Interviewer: The target is a DNA-packaging protein from Anaerococcus, or possibly one domain of it: MKNAEKIDSLTTLVKQREGILNSVQDEYIKAIVEGVIKELEKQHGISVNLDDMDIFMLIVDMASFRYSNRDSIEGFPKHLEYRLRNFYINKSNDIEGE

The starting nanobody is: QVQLQESGGGLVQAGGSLRLSCAASGSISSNDTMGWYRQAPGKQRELVAVILVTFTMYADSVKGRFTISRDNAKNTVYLQMDSLRPEDTAVYYCNARIVRGGYYEYWGQGTQVTVSS

Backbone model:
Amino acid sequence: MKNAEKIDSLTTLVKQREGILNSVQDEYIKAIVEGVIKELEKQHGISVNLDDMDIFMLIVDMASFRYSNRDSIEGFPKHLEYRLRNFYINKSNDIEGE
Amino acid sequence: QVQLQESGGGLVQAGGSLRLSCAASGSISSNDTMGWYRQAPGKQRELVAVILVTFTMYADSVKGRFTISRDNAKNTVYLQMDSLRPEDTAVYYCNARIVRGGYYEYWGQGTQVTVSS
């Protein structure tokens, strides 16, 4: 599946989680999804592979959080930050295991 | 507050089948993510299957053998495991992730699945 198709899937999943039935916010939600991917790559040094189930679902959760809390200036909750850090640690270990 | 209770684990011969159940209580809906993780001895916990509304996704190691499903009336998620292999032996954990009004993650206690050769 091409990355563009997977980005569309991520956008759709954020909409489904938020109960959004129309397309009015599609470009906004897509921009959030793309912003999360960029954040993972640029700020966390994670090579985003959208075939990786853990990364795919992490993006859905991060984007959904950004959408649901778009009026907040707070960062990600501690549990979500912990998932990010553990994912980084696991990816380092997985390199050795594969 | 959400509580998750797994059931359905046990000992099974290779090639056999098991169905795991995860009954959720509290404020969870079909719009929340539920999934199954597993952890084998000496290994890290890994995501096996996930369901969000009607979307499902599986780890490559279980595709075609495992099926996740949800019964919204019972607030229960299932993992049907067919063609079981010894490498599927692990503690299986139910997980729920809720993003509404913050971020909340819940885990069940785990259920042991043992696949004998």

Where do they meet?

Designer: On a mostly helical surface, where the target's Leu13, Met53, Phe56 and Met57 offer hydrophobic contacts, with charged Arg17, Asp54, Asp61 and Arg83 nearby. Every structure and outcome here is computed, not measured. Numbering is sequential along each chain, with no antibody scheme. Mutated residues are always the nanobody's, and their contacts are the target's. Both chains have a Met57.

Interviewer: What happens with Phe55 to Leu, Arg97 to Leu and Tyr103 to Phe?

Designer: Phe55, in CDR2, rests on Leu13 and Phe56. In CDR3, Arg97 lies against the like-charged Arg83, while Tyr103 hydrogen-bonds to Arg83 and touches Asp61, Pro77, His79 and Leu80. Predicted binding is greatly reduced, with no reliable pose. Losing an aromatic ring and a hydroxyl may outweigh any relief from charge repulsion.

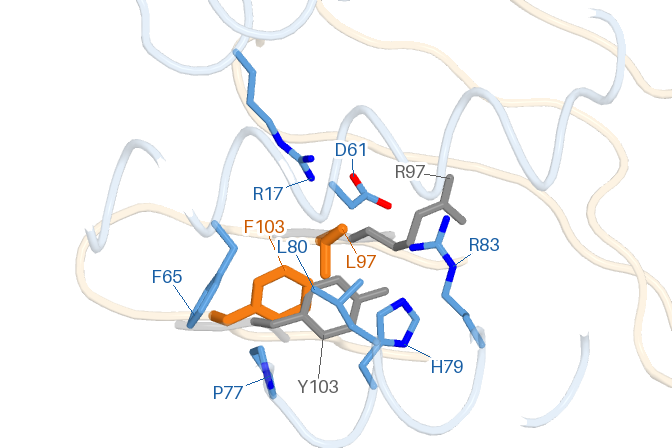
Tyr103 to Phe and Arg97 to Leu near Asp61 and Arg83, with old side chains gray, new ones orange and target residues blue. Throughout, dashed lines are the polar contacts of just the one model drawn; a bond that most other predictions lack is treated as absent in the text.

Interviewer: And Asn31 to Ile, Gly102 to Glu and Glu105 to Arg?

Designer: Asn31, in CDR1, hydrogen-bonds to the Gln16 backbone and touches Arg17. In CDR3, Gly102 grazes Phe65 and Glu105 has no lasting contact. This variant ranks far worse and has no dependable placement. Isoleucine's side chain cannot hydrogen-bond, and replacing glycine may restrict the loop.

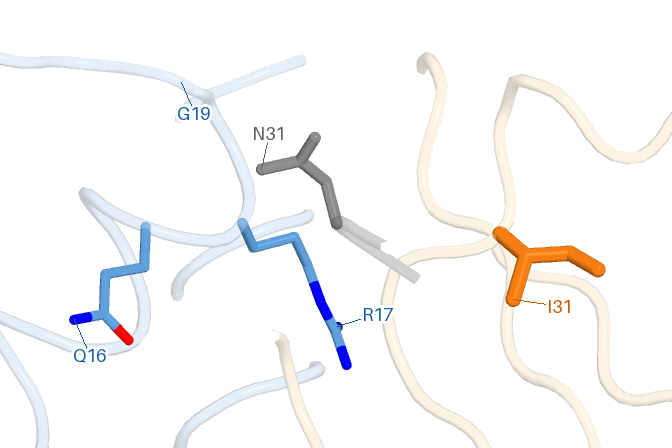
Asn31 to Ile, overlaid on the parent's pose beside Gln16 and Arg17.

Interviewer: How about Leu52 to Tyr, Ala59 to Phe and Tyr103 to Glu?

Designer: In CDR2, Leu52 sits against Leu13 and Arg17, and Ala59 brushes Met53. Tyr103 covers the patch around His79. Predicted affinity is much lower, and the pose is uncertain. Two new rings may crowd CDR2, and glutamate could be repelled by Asp61.

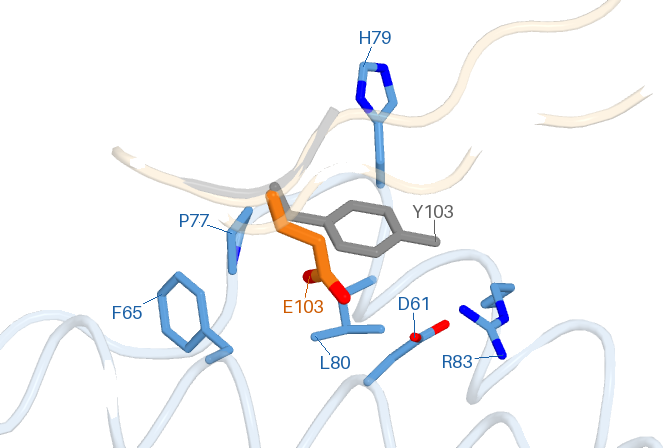
Tyr103 to Glu, overlaid on the parent's pose near Asp61, His79 and Arg83.

Interviewer: What of Val53 to His, Met57 to Tyr and Arg97 to Glu?

Designer: CDR2's Val53 touches Gln16, its Met57 lies on Met53 and Phe56, and Arg97 adjoins Arg83. The model makes this variant far less likely to bind and cannot place it confidently. Glutamate might complement Arg83, but any benefit could be masked by the bulkier CDR2 residues.

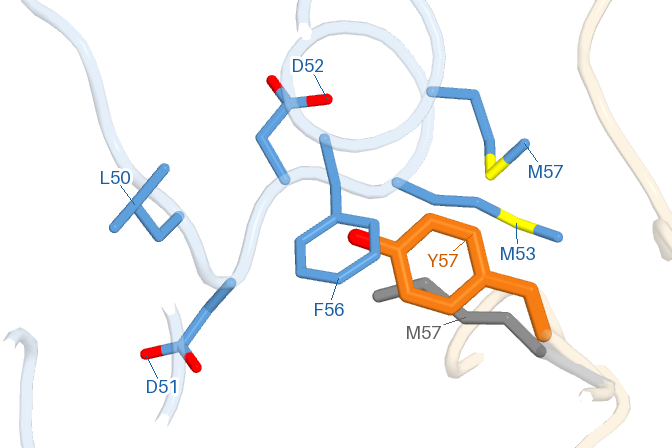
The nanobody's Met57 to Tyr, overlaid on the parent's pose near Met53 and Phe56.

Interviewer: Suppose we take Phe55 to Trp, Met57 to Thr and Tyr103 to Lys?

Designer: The first two share the hydrophobic surface around Phe56, while Tyr103 bonds to Arg83. This is expected to be a much weaker binder, with no convincing pose. Threonine may be too short to replace methionine, or tryptophan too large here.

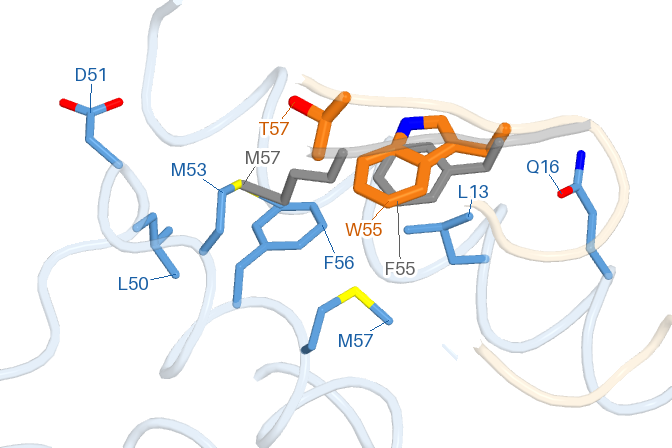
Phe55 to Trp and the nanobody's Met57 to Thr, near Leu13, Met53 and Phe56.

Interviewer: And Thr33 to Trp, Leu52 to Glu and Tyr103 to Lys?

Designer: Thr33, in CDR1, hydrogen-bonds to Arg17. Leu52 touches Leu13 and Arg17, and Tyr103 spans Asp61 to Arg83. Predicted binding is improved, and this becomes the parent sequence. The pose shifts, with Trp33 settling against the target's Leu13, Phe56, Met57 and Val60. Glu52 keeps leucine's contacts and adds a salt bridge to Arg17, while Lys103 has no lasting partner.

Elsewhere, Phe55 reaches Ser9, the nanobody's Met57 reaches Asp51, Arg97 trades Arg83 for a salt bridge with Asp54, and Val99 leaves Ser64 and Phe65. Covering a hydrophobic patch while pairing Arg17 with an acid plausibly explains the gain, though no mutation is isolated.

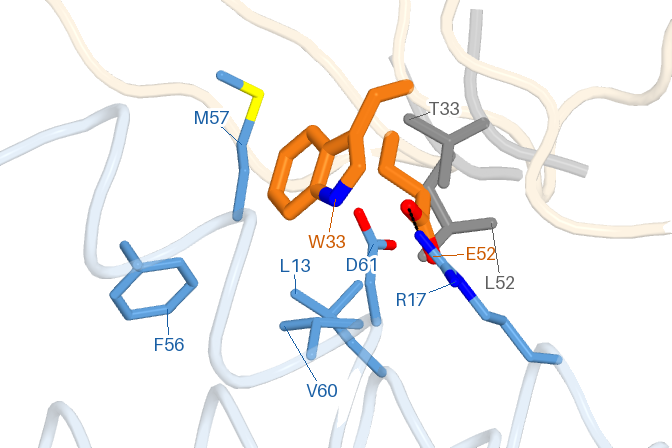
Thr33 to Trp and Leu52 to Glu, near Leu13, Arg17, Phe56 and Val60.

Interviewer: From there, what do Trp33 to Thr, Val99 to Tyr and Tyr104 to Ser do?

Designer: Trp33 covers that hydrophobic patch. In CDR3, Val99 touches Asp61 and Tyr104 has no regular contact. The variant ranks far below the parent sequence and lacks a trustworthy pose. Threonine probably cannot fill the space the indole ring leaves.

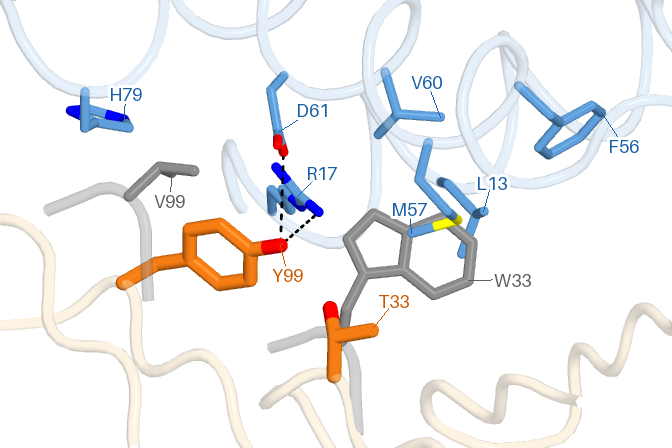
Trp33 to Thr and Val99 to Tyr, near Phe56, Val60 and Asp61.

Interviewer: What about Asn31 to Gln, Val53 to Leu and Met57 to Lys?

Designer: Asn31 now touches Arg17, with a backbone hydrogen bond. Val53 meets Gln16, and the nanobody's Met57 contacts Asp51, Met53 and Phe56. Predicted affinity is far lower, and no clear pose emerges. Even with Asp51 nearby, lysine's charge may suit this largely hydrophobic spot poorly.

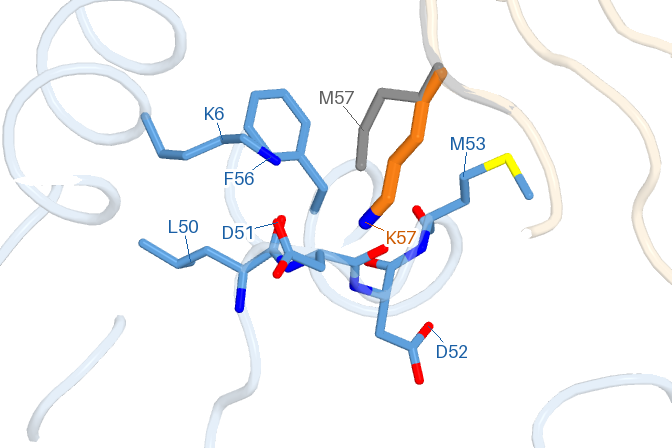
The nanobody's Met57 to Lys, overlaid on the parent's pose near Asp51, Met53 and Phe56.

Interviewer: And Asn31 to His, Val99 to Ile and Tyr104 to Leu?

Designer: Asn31 bonds to Arg17, Val99 meets Asp61, and Tyr104 has no steady partner. Predicted binding is reduced. Yet His31 keeps the bond and adds Gln16, Ile99 adds Leu80 and His79, including a backbone hydrogen bond to the latter, and Leu104 reaches His79 and Arg83. These added contacts do not explain the decline.

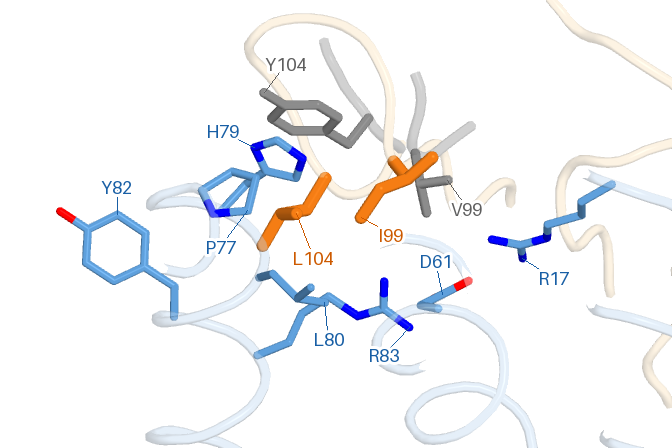
Val99 to Ile and Tyr104 to Leu, near His79, Leu80 and Arg83.

Interviewer: How do Asn31 to Arg, Val50 to Tyr and Val99 to Ala fare?

Designer: Asn31 adjoins Arg17, CDR2's Val50 rests on the target's Met53 and Met57, and Val99 touches Asp61. The variant is expected to bind much more weakly, and its placement is unresolved. Arginine could repel Arg17, and tyrosine may be too bulky against the methionines.

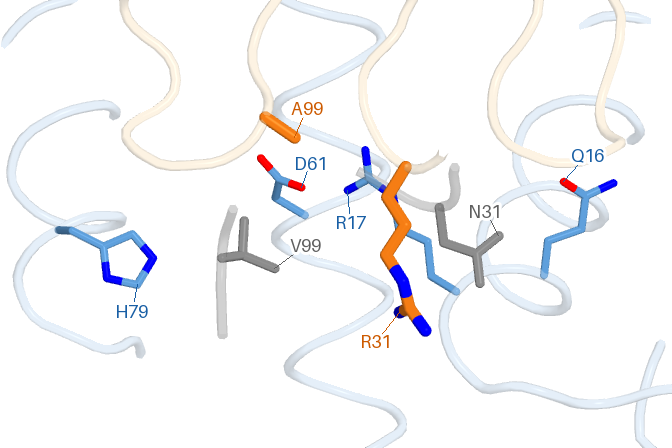
Asn31 to Arg and Val99 to Ala, near Arg17 and Asp61.

Interviewer: What about Trp33 to Thr, Glu52 to Leu and Val99 to Tyr?

Designer: Trp33 lies on the patch around Phe56, Glu52 pairs with Arg17, and Val99 meets Asp61. This ranks far worse. In a shifted pose, Thr33 only grazes the target's Arg17, Met57 and Asp61. Leu52 touches Leu13 and Arg17 without a salt bridge, Tyr99 moves to Arg17, and the contacts with Ser9 and Asp51 disappear. Lys103 is still present, which suggests the earlier gain owes more to positions 33 and 52, although Tyr99 clouds the comparison.

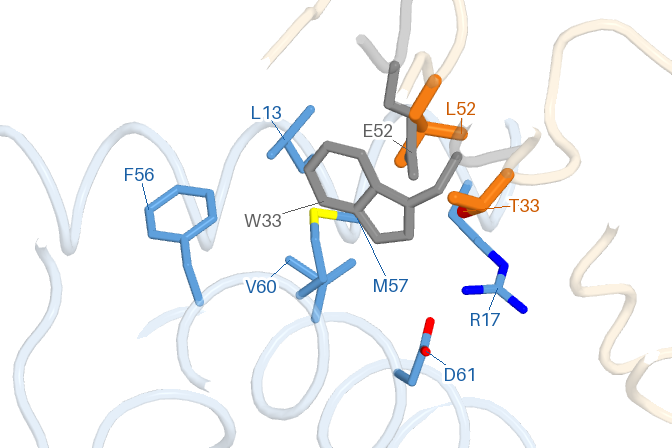
Trp33 to Thr and Glu52 to Leu, near Leu13, Arg17 and Phe56.

Interviewer: And Asn31 to His, Val53 to Thr and Arg97 to Leu?

Designer: Asn31 bonds to Arg17, Val53 touches Gln16, and Arg97 pairs with Asp54. By the model, binding is much less likely. His31 contacts only Gln16, which Thr53 scarcely reaches, and Leu97 just brushes the target's Met57 and Arg83. Losing both the salt bridge and the hydrogen bond may be responsible.

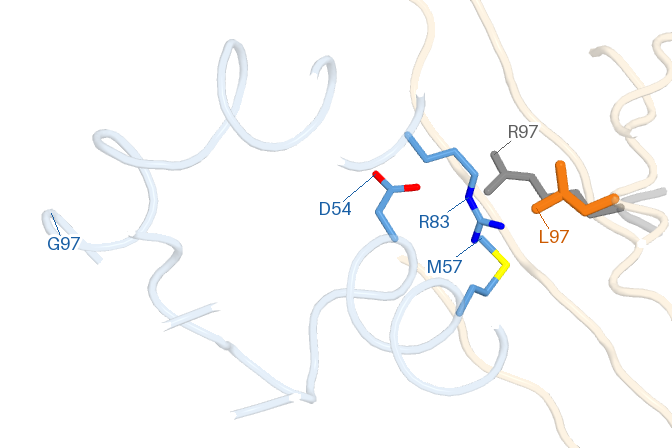
Arg97 to Leu, near the target's Asp54, Met57 and Arg83.

Interviewer: What comes of Asn31 to Tyr, Val50 to Ile and Val99 to Met?

Designer: Asn31 bonds to Arg17, Val50 sits on the target's Met53 and Met57, and Val99 touches Asp61. Predicted affinity is higher, so this is the new parent sequence. Tyr31 has no lasting contact, Ile50 meets the same methionines with an extra carbon, and Met99 extends from Asp61 to His79 and Leu80. Fuller hydrophobic packing may help, but Ile99 reaches those same residues in a variant that ranks worse, so reach alone is no explanation.

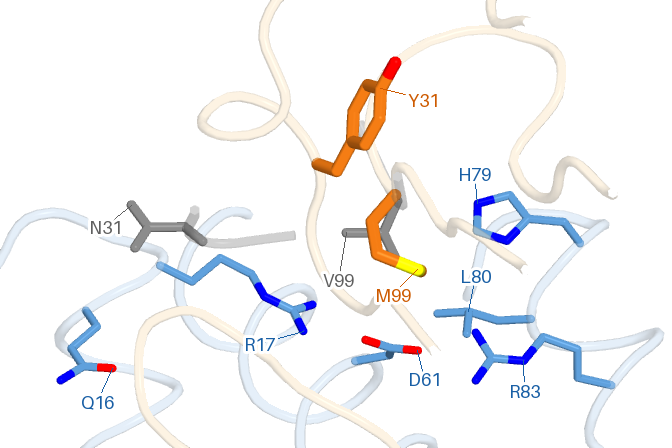
Val99 to Met and Asn31 to Tyr, with Arg17, Asp61, His79 and Leu80.

Interviewer: Then Trp33 to Met, Met57 to Tyr and Tyr104 to Thr?

Designer: Besides covering its patch, Trp33 now hydrogen-bonds to Asp61 and the target's Met57 backbone. The nanobody's Met57 touches Asp51, Met53 and Phe56, and Tyr104 now lies against His79 and Arg83. Predicted binding is sharply reduced, leaving no credible pose. Methionine at 33 is hydrophobic but lacks the indole's flat face and hydrogen-bond donor, which may matter.

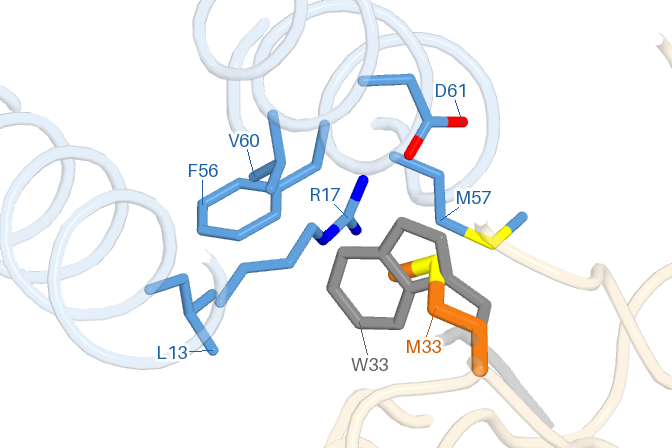
Trp33 to Met, overlaid on the parent's pose near Phe56, Val60 and Asp61.

Interviewer: How about Ile50 to Leu, Val53 to Ala and Arg97 to Lys?

Designer: Ile50 sits on the two methionines, and Val53 skims Gln16. Arg97 now rests on the target's Met57, close to Arg83. This is expected to be a weaker binder. Leu50 and Ala53 keep the same partners, and Lys97 touches the target's Met57 and Arg83. The contacts barely change, so the cause is unclear.

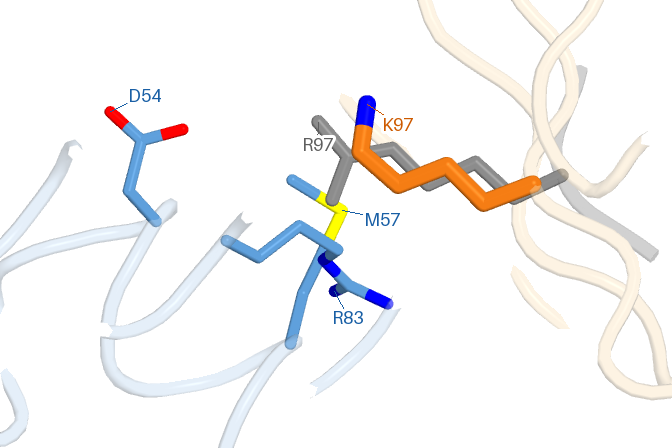
Arg97 to Lys, near the target's Asp54, Met57 and Arg83.

Interviewer: And Ile50 to Leu, Val53 to Leu and Phe55 to Val?

Designer: Ile50 meets the methionines, Val53 hardly reaches Gln16, and Phe55 covers Ser9, Leu13 and Phe56. The variant ranks much worse, with no secure placement. Valine is probably too small to span the surface that phenylalanine covers.

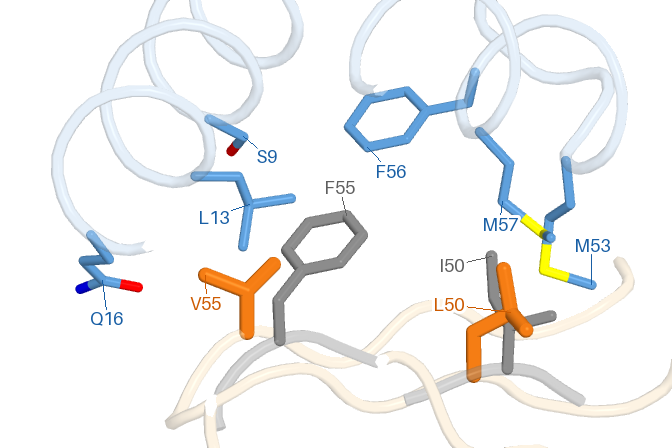
Phe55 to Val and Ile50 to Leu, near Leu13, Met53 and Phe56.

Interviewer: What about Phe55 to Met, Arg97 to Ala and Arg100 to Ser?

Designer: Phe55 rests on Ser9, Leu13 and Phe56, Arg97 leans on the target's Met57, and CDR3's Arg100 grazes Arg17. Predicted affinity is much lower, and the model finds no reliable pose. Losing the ring at 55 and the long side chain at 97 may strip away too much packing.

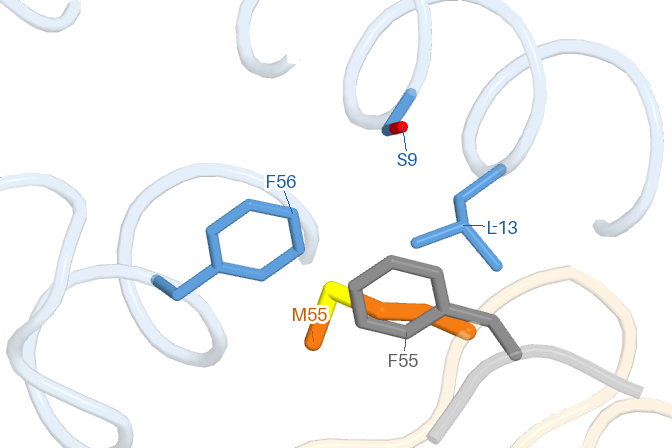
Phe55 to Met, overlaid on the parent's pose near Ser9, Leu13 and Phe56.

Interviewer: Which design comes out best overall?

Designer: The one carrying Asn31 to Tyr, Thr33 to Trp, Val50 to Ile, Leu52 to Glu, Val99 to Met and Tyr103 to Lys. It ranks far better than the start, with a moderately confident predicted interface.

Its sequence is: QVQLQESGGGLVQAGGSLRLSCAASGSISSYDWMGWYRQAPGKQRELVAIIEVTFTMYADSVKGRFTISRDNAKNTVYLQMDSLRPEDTAVYYCNARIMRGGKYEYWGQGTQVTVSS

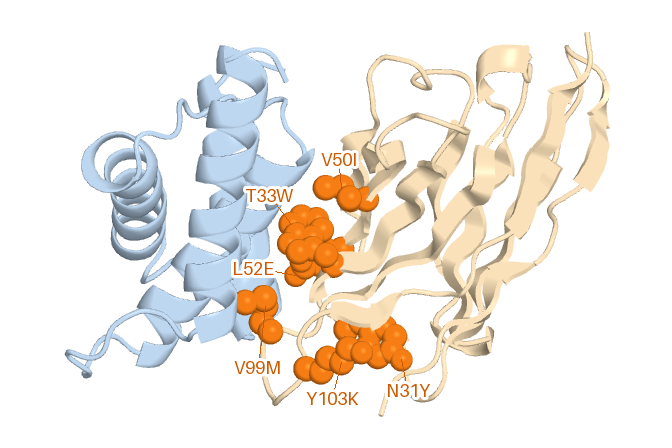
The whole final complex, with the target pale blue, the nanobody pale orange and side chains that differ from the start as orange spheres.

Interviewer: So what does this target want from a binder?

Designer: The predictions favor a hydrophobic center with polar partners around it. The nanobody's Trp33 covers the target's Leu13, Phe56, Met57 and Val60 and hydrogen-bonds to Asp61. Phe55 adds an aromatic ring beside it, while Leu47, Ile50 and the nanobody's Met57 put aliphatic side chains against Met53. Two acids, Asp32 and Glu52, pair with the target's Arg17. In CDR3, Met99 and Tyr104 cover the region around His79, and Arg97 rests on the target's Met57.

They disfavor smaller residues at 33, a bulky ring at 50, and replacing the nanobody's Phe55, Met57 or Arg97, despite Arg97's like-charged neighbor. Every variant changes several residues together, so these preferences remain inferences about combinations.